A tyrosine on a short helix marks one edge of the binding site on this target, a dihydrofolate reductase from Actinomycetes. Beside it runs a cleft with beta strands for a floor and leucines along its walls.

The target sequence is: MTTTYLMTSTLNGFVAGPDNELDWLYDLPAADRDFSQFLSGVGALAMGASTYEAVLRDSELLTHPERWHQAHGDRAVWVFTHRELPAVPGANLRFATDVAAEHPAMLAAAGERDVFVAGGGALAAAFQAAGVLDRVVIGITPVLLAAGKPLFPGSARLRLTGVERQGQVAFLSYDVL

The starting binder, a 67-residue miniprotein, is: MREELKKKFEEQVRYAKKKGRKPPSEPKEALGNYLAFRPTGLAIKAALERYADEIRELYEEVKKELS

A model of the two together, with the target as the first chain:
């Protein structure tokens, strides 16, 4: 069981352009990576407010709530936010503000599986600041952006545990020290 | 879902055309990089599996309309 931040970024450390643009992903050759295998090992998932809002919008979950179960099954999901955001009817969903206070419940919900921090980078940094981030896995794409949303707006020391090339993406795995 | 997918397919086809390239041949390739490793794409990935024929037809329509 680990608490893992997995994300793709540009070579120079951005997960999105300044206005959350993702069009730089269309410049890439098609990647053949099965994210479903990673998710099969995830028992609890955490996301920040902006990530949750994007999830709601991209799949129209407030008017089509059945799509939540299709994507997440019965997996427990935490949204970390200070804002009042709408819940998806029938979703196994919690809203919270304090990572350290909630992390024991995430571990319990995950059971023998992992906790996945789906982002953004500010949330991952909050998990690290709370001392509960165990691993970072970053898919480095062959893109440099002049500006954007940082992959990790915090500090941590890491130990390299794995390197894997998949097409034009370099996956780097680290333990957080 | 159909309108969201159509919009994303249009963006990919227009982008490929702007760069002087053929768009990807398959729907999952057209969305793969957008959806890869992002929680925002999970429901769309499920839809690609469940409604594969309908989504392929939609993508072929978009490619034809923007050719």
């Amino acid at each position: 069981m680990t608490t893992t931040y997995l994300m793709t970024s540009t070579l120079n450390g951005f997960v999105a352009g300044p206005d959350n643009e993702l069009d730089w992903l269309y410049d890439l050759p098609a990647a053949d990576r099965d994210f479903s295998q990673f998710l099969s090992g995830v028992g609890a998932l955490a996301m920040g407010a902006s990530t949750y809002e994007a999830v709601l919008r991209d799949s129209e979950l407030l008017t089509h709530p059945e799509r939540w179960h299709q994507a997440h099954g019965d997996r427990a999901v935490w949204v970390f936010t200070h804002r009042e955001l709408p819940a998806v009817p029938g979703a196994n969903l919690r809203f919270a503000t304090d990572v350290a206070a909630e992390h024991p419940a995430m571990l319990a919900a995950a059971g023998e599986r992992d906790v996945f921090v789906a982002g953004g980078g500010a949330l991952a940094a909050a998990f690290q600041a709370a001392g509960v981030l165990d691993r970072v896995v970053i898919g480095i794409t062959p893109v440099l952006l002049a500006a954007g949303k940082p992959l990790f707006p915090g500090s941590a020391r890491l130990r390299l545990t794995g390197v894997e090339r998949q097409g034009q993406v370099a996956f780097l795995s680290y333990d957080v020290l | 879902m159909r309108e969201e997918l159509k919009k994303k397919f249009e963006e990919q086809v227009r982008y490929a055309k702007k760069k002087g390239r053929k768009p990807p041949s398959e729907p999952k390739e057209a969305l793969g990089n957008y959806l890869a490793f992002r929680p925002t794409g999970l429901a769309i990935k499920a839809a690609l599996e469940r409604y594969a024929d309908e989504i392929r037809e939609l993508y072929e329509e978009v490619k034809k309309e923007l050719s």

Every structure and verdict on binding here comes from prediction, with nothing measured.

At the start, the binder's first helix lies against that tyrosine, the target's Tyr26. The binder's Phe37 and Arg38 reach into the cleft, and its third helix extends toward the target's Gln70 and Ala71. Each design edits the template, meaning the best binder so far, and is compared with it.

The first design, Glu4→His/Leu42→Ile, is about as likely to bind as the template, by the model. In the template, Glu4 rests against the target's Asp58, and Leu42 against its Phe35, Leu39 and Ala71. Histidine removes a negative charge near an acid and isoleucine stays hydrophobic, but the variant's placement is too uncertain to show what either does. The template is unchanged.

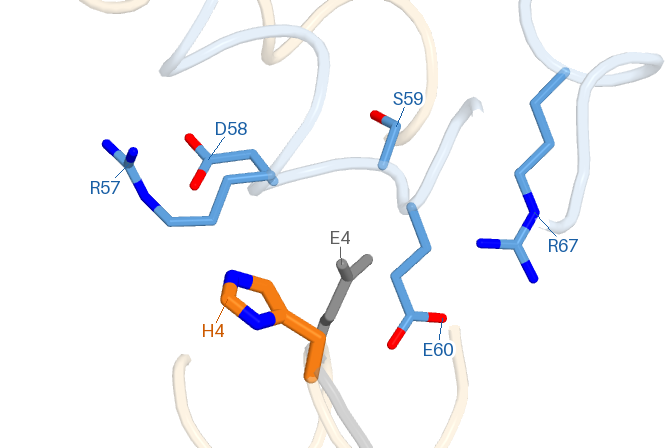
Glu4→His near the target's Asp58 and Glu60, overlaid on the template's pose, with the old side chain gray, the new one orange and target residues blue. The close-ups each come from a single predicted structure, whose polar contacts are dashed; the text counts only contacts that most of the models share.

Asn33→Lys/Arg38→Asp makes binding less likely in the model and is set aside. Asn33 hydrogen-bonds to the target's backbone at Leu28, Pro29 and Ala31, and Arg38 does so at Val15. No reliable pose emerges for the variant. Plausibly, lysine cannot copy the compact amide's bonding, and aspartate has neither arginine's reach nor its donor groups.

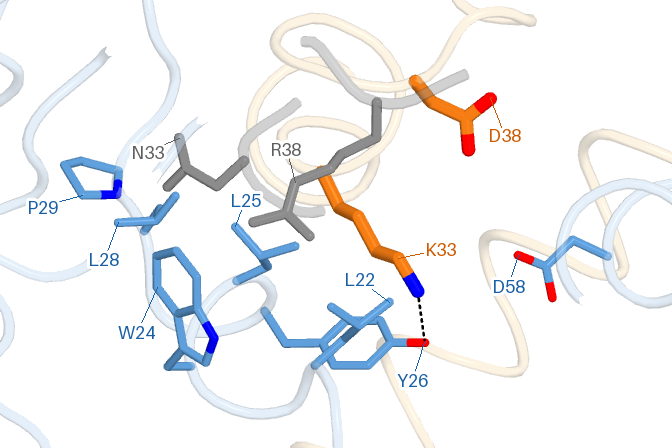
Asn33→Lys/Arg38→Asp, with the target's Leu22, Leu25, Leu28 and Pro29.

With Glu29→Trp/Arg38→Met, the model again finds binding less likely. Glu29 only grazes the target's Ala30, so it has little contact to lose. Methionine keeps much of Arg38's length but cannot donate its hydrogen bond to the target's Val15. That loss is a reasonable suspect, though the variant's position is unresolved and the bulky tryptophan could also matter.

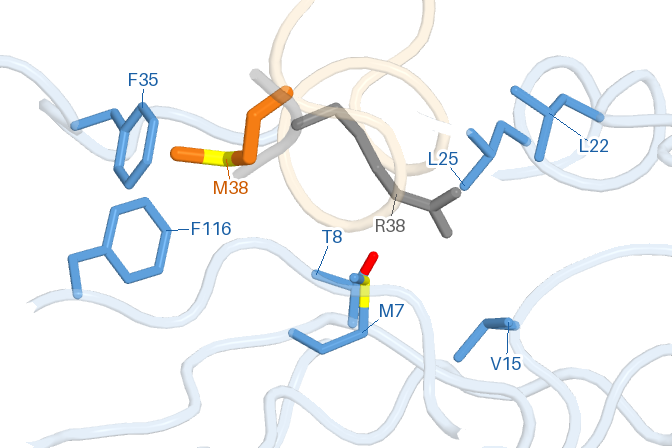
Arg38→Met, overlaid on the template's pose, near the target's Val15, Leu22 and Leu25.

Gln12→Met/Arg21→Leu/Arg38→Leu is also predicted to be less likely to bind. In the template, Gln12 leans on the target's Tyr26 and Arg21 brushes its Asp27. All three replacements are nonpolar, and the model cannot place the result with confidence. Acidic and hydrophobic substitutes for Arg38 have now both accompanied a decline, which suggests that its hydrogen bonding matters, although it is never edited alone.

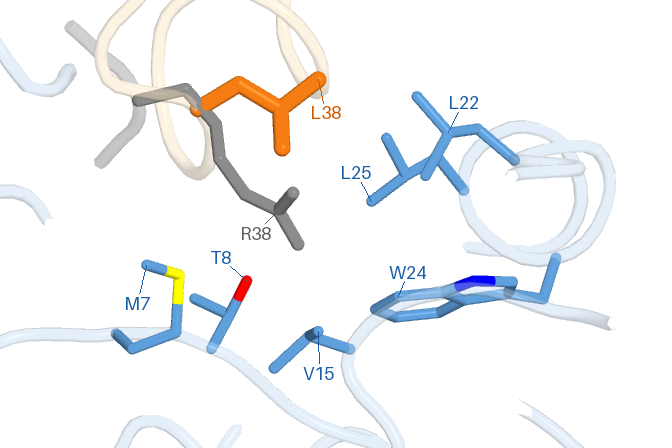
Arg38→Leu among the target's Val15, Leu22, Trp24 and Leu25.

Glu11→Phe/Arg21→His leaves the modelled likelihood of binding essentially level. Glu11 touches and hydrogen-bonds to the target's Tyr26, while Arg21 has only its faint contact with the target's Asp27. Phenylalanine might trade the hydrogen bond for ring contact, but there is no dependable pose to check this against. The starting binder remains the template.

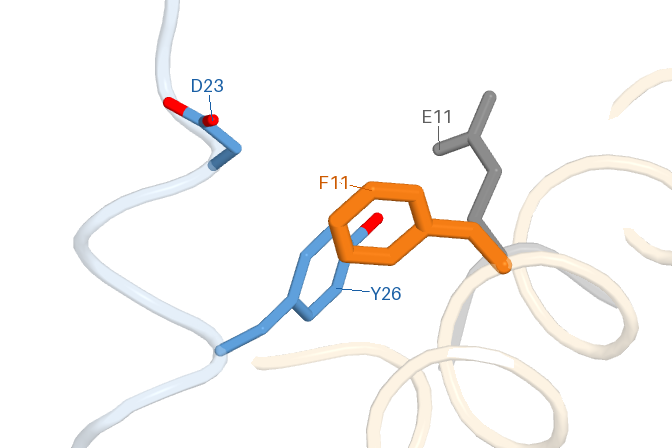
Glu11→Phe, overlaid on the template's pose, beside the target's Asp23 and Tyr26.

Glu4→Asp/Ala43→Tyr/Lys45→Tyr is more likely to bind, by the model, and becomes the template. Ala43 hardly reaches the target's Ser59 and Ala71. Tyr43 spreads across the target's Val55, Ser59, Leu61, Trp68, Ala71 and His72, and hydrogen-bonds to that histidine. A ring with a polar tip suits such a largely hydrophobic patch with polar edges.

Tyr45, replacing a lysine with no steady partner, hydrogen-bonds to the target's Asp34 and touches its Ser36. Asp4 sits close to the target's Asp58 despite their like charges. Elsewhere, the binder's Gln12 leaves the target's Tyr26, and its Tyr34 loses a hydrogen bond to the target's Asp58. Filling the space at position 43 is an attractive explanation for the gain, but the three edits are not separated.

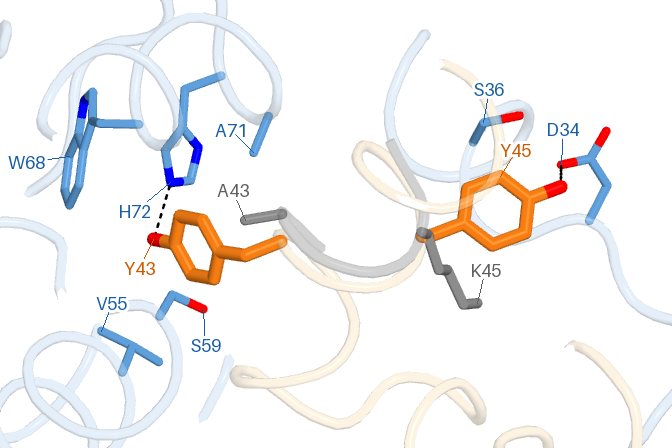
Ala43→Tyr/Lys45→Tyr, with the target's Asp34, Ser36, Val55, Trp68 and His72.

The model rates Tyr15→Phe/Leu35→Glu less likely to bind than this new template, so neither edit is kept. Tyr15 lies against the target's Tyr26 and Asp27; without the hydroxyl, Phe15 contacts Asp23 and Tyr26 instead. The binder's Leu35 just skims the target's Phe35, and glutamate there finds no lasting partner. The binder's Asp4 and Glu11 also lose contacts, suggesting that the first helix sits less snugly.

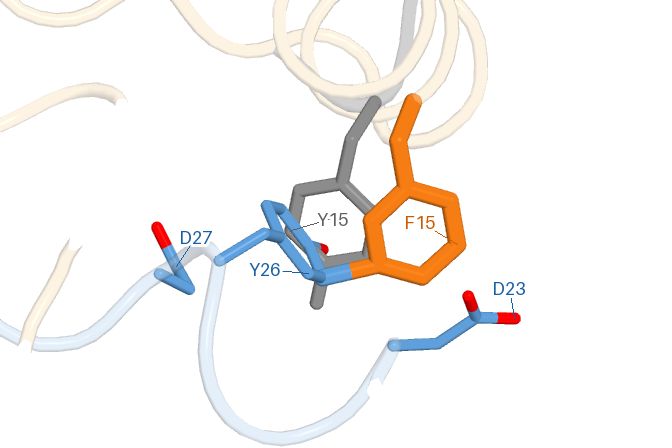
Tyr15→Phe beside the target's Asp23, Tyr26 and Asp27.

Arg21→Phe/Phe37→Lys lowers the predicted likelihood of binding and is dropped. In this template Arg21 forms a salt bridge with the target's Asp27, which phenylalanine cannot replace. Phe37 nestles among the target's Leu6, Arg33, Phe35 and Phe171, whereas Lys37 lies by its Leu22 and pairs with its Asp58. The new salt bridge apparently does not make up for losing the old one and vacating the cleft floor.

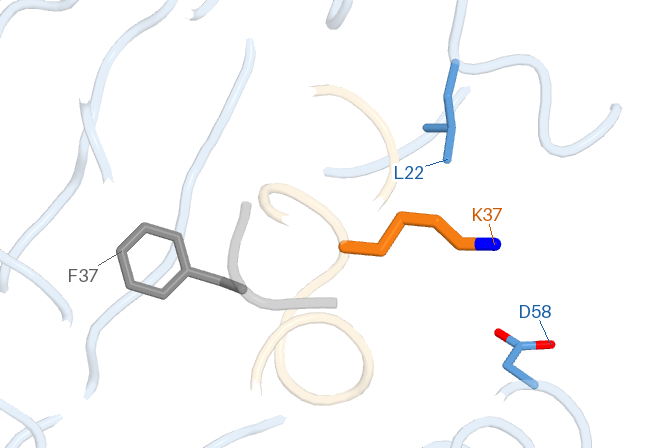
Phe37→Lys with the target's Leu22 and Asp58, the old binder overlaid on the new pose.

The single edit Arg50→Asn yields a design more likely to bind, by the model, and it is carried forward. Both side chains contact the target's Gln70. The binder's Tyr51 now joins in there, and the backbone of its Met1 gains a hydrogen bond to that of the target's Asp58. Meanwhile the binder's Thr40 and Leu42 shed some contacts. The credit belongs to this edit, perhaps because a shorter, neutral amide lets the helix end settle against the glutamine.

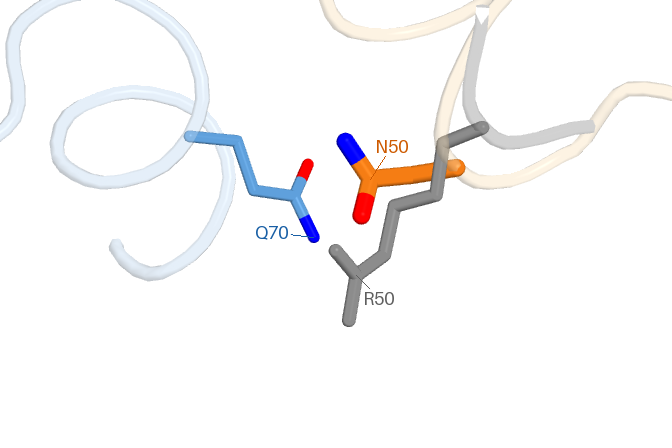
Arg50→Asn next to the target's Gln70.

Met1→Arg/Asp4→Glu/Lys19→Pro is far less likely to bind in the model's judgment. In the template, Met1 touches the target's Ser59 and Arg67 and makes backbone hydrogen bonds to its Asp58 and Glu60. Asp4 adjoins the target's Asp58, and Lys19 has no regular contact. The variant cannot be positioned reliably. Arginine may be repelled by the target's Arg67, and proline may distort the first helix; Glu4 merely restores the starting residue.

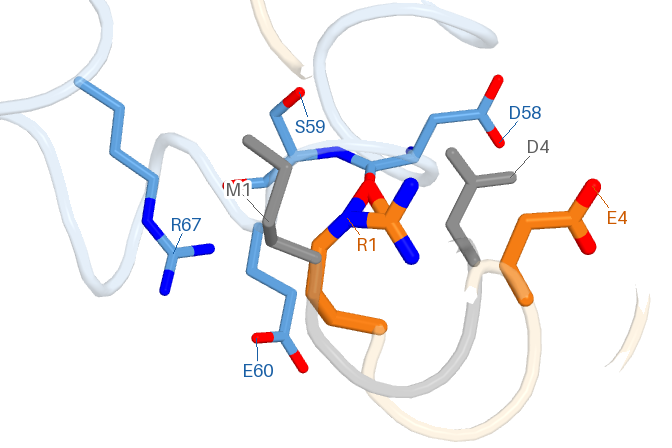
Met1→Arg/Asp4→Glu near the target's Asp58, Ser59, Glu60 and Arg67.

Predicted binding also becomes much less likely with Met1→Glu/Phe37→Tyr, and the template stands. Glutamate would bring another negative charge toward the target's Asp58 and Glu60. Phe37 fits against the target's Leu6, Met7, Thr8, Phe35 and Phe171, where an added hydroxyl may lack room. With no trustworthy pose, either edit could be responsible.

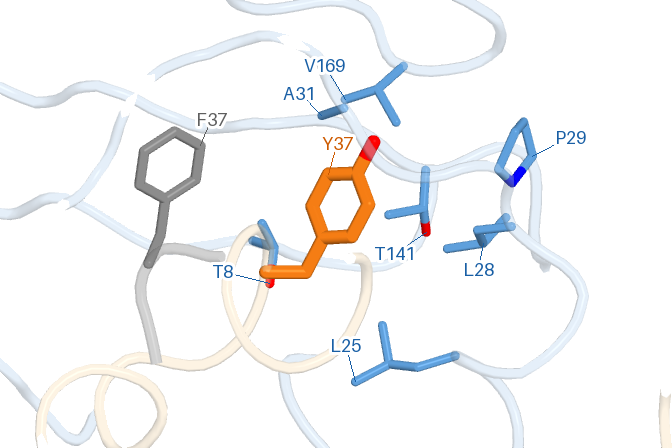
Phe37→Tyr, overlaid on the template's pose, near the target's Thr8, Leu25, Leu28 and Thr141.

Asn33→Glu/Tyr34→Ser gives a binder the model considers less likely to bind, and it is discarded. Asn33 hydrogen-bonds to the backbone of the target's Leu25 and Leu28. Tyr34 covers the target's Leu22 and Tyr26 and hydrogen-bonds to the latter. Neither replacement holds a steady contact. Glutamate cannot donate to backbone carbonyls, and serine is probably too small to span the gap.

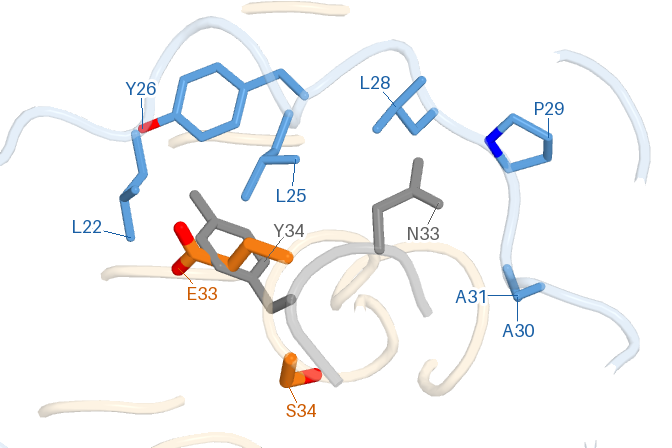
Asn33→Glu/Tyr34→Ser, with the target's Leu22, Leu25, Tyr26 and Leu28.

Leu42→Ile/Tyr45→Arg raises the modelled likelihood of binding and supplies the next template. Ile42 keeps leucine's contact with the target's Leu39. Tyr45, by now resting on the target's Phe35, gives way to an arginine against its Ser36. The binder's Pro39 gains the target's Met7, while its Tyr43 loses the target's Ser59 and Trp68. These small shifts do not clearly explain the gain, though a positive charge should suit the neighborhood of the target's Asp34.

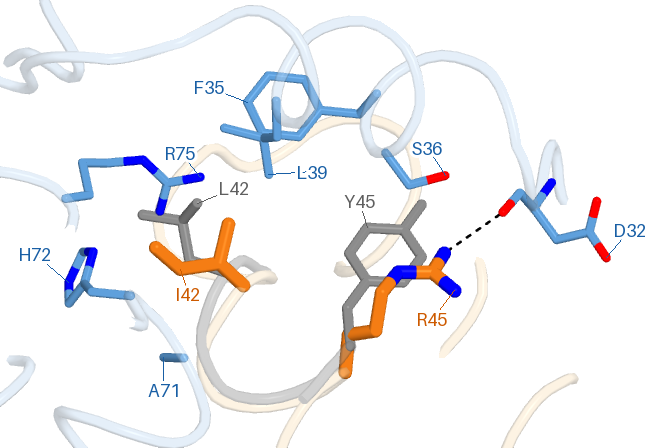
Leu42→Ile/Tyr45→Arg, with the target's Phe35, Ser36, Leu39 and Ala71.

Asn50→Ser, on its own, is less likely to bind by the model, so asparagine stays. Serine scarcely reaches the target's Gln70. Farther off, the binder's Gln12, Asn33 and Phe37 lose contact with the target's Tyr26, Leu28 and Phe171, respectively. Since asparagine outperforms both arginine and serine, this position seems to favor a side chain of intermediate length.

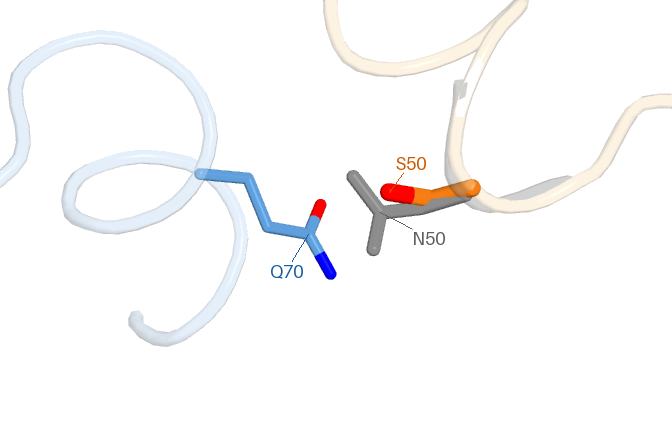
Asn50→Ser next to the target's Gln70.

For Gln12→Met/Phe37→Asn, the model finds binding more likely, and both edits enter the template. Met12 touches the target's Tyr26 more lightly than glutamine does. Asn37 retains the backbone hydrogen bond and contact that Phe37 makes with the target's Thr8. It gives up the target's Leu28 and Phe171 but meets its Leu25 and hydrogen-bonds to its Arg33, which the binder's Ala36 now touches too.

The cleft therefore does not seem to require a ring here. A small neutral amide may fit where lysine and tyrosine do not, but each of those substitutions comes with a companion edit.

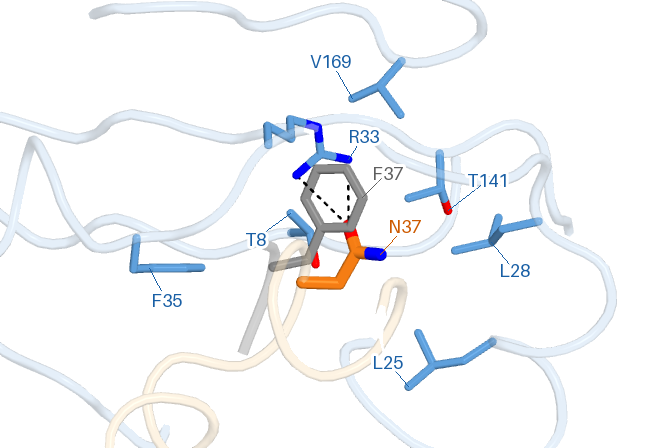
Phe37→Asn among the target's Thr8, Leu25, Leu28 and Arg33.

Asn33→Asp/Tyr34→Phe/Leu35→Tyr makes binding far less likely, by the model. Asp33 exchanges asparagine's hydrogen bonds to the backbone of the target's Leu28 and Pro29 for one at Ala31. Phe34 still touches the target's Leu22 and Tyr26 but loses Leu25 and the hydrogen bond to Tyr26. Tyr35 makes no stable contact, where leucine makes only faint ones.

The binder's Met1 and Asn37 also lose backbone hydrogen bonds, and new contacts, including a salt bridge from its Arg21 to the target's Asp27, do not rescue the design. Near-identical shapes at positions 33 and 34 seem insufficient once their hydrogen-bond donors are gone.

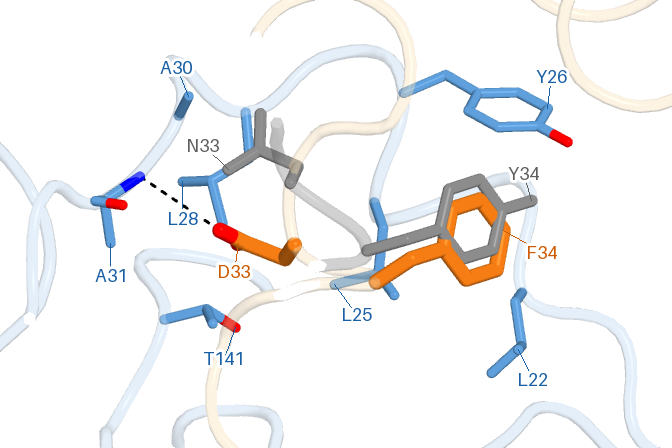
Asn33→Asp/Tyr34→Phe, with the target's Leu22, Tyr26, Leu28 and Ala31.

The best design overall is thus the template formed by Gln12→Met/Phe37→Asn. Relative to the start it carries Glu4→Asp/Gln12→Met/Phe37→Asn/Leu42→Ile/Ala43→Tyr/Lys45→Arg/Arg50→Asn. The model places it confidently and rates it far more likely to bind.

Its sequence is: MREDLKKKFEEMVRYAKKKGRKPPSEPKEALGNYLANRPTGIYIRAALENYADEIRELYEEVKKELS

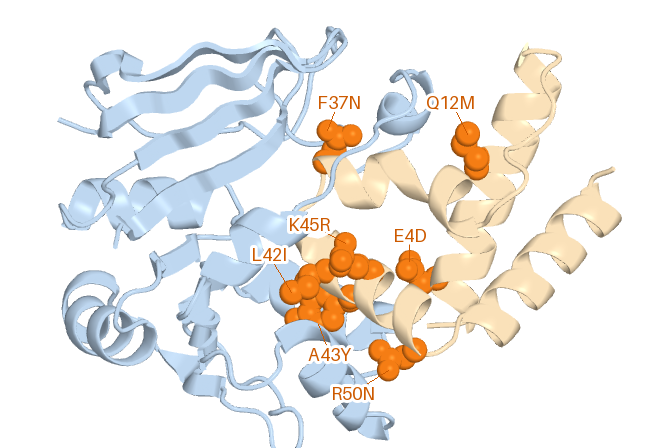
The whole final complex, with the target pale blue, the binder pale orange and side chains that differ from the start as orange spheres.

In the cleft, the predictions favor precise hydrogen bonding. The binder's Asn33 and Arg38 engage the target's backbone, and its compact Asn37 meets the target's Thr8 and Arg33. Around the target's Tyr26, they favor tyrosines at binder positions 15 and 34, which offer both a ring and a hydroxyl.

Along the third helix, the favored binder has hydrophobic Pro39 and Ile42 against the target's Phe35 and Leu39, and a large aromatic at position 43 beside the target's His72. Its Arg45 forms a salt bridge with the target's Asp34, and a mid-sized amide at position 50 meets the target's Gln70.

The predictions disfavor charged residues at binder positions 1 and 33, replacing Arg38, lysine or tyrosine at 37, removing the hydroxyls at 15 and 34, and shortening Asn50 to serine. Only the preference at position 50 rests on single edits; the rest is inferred from edits made together.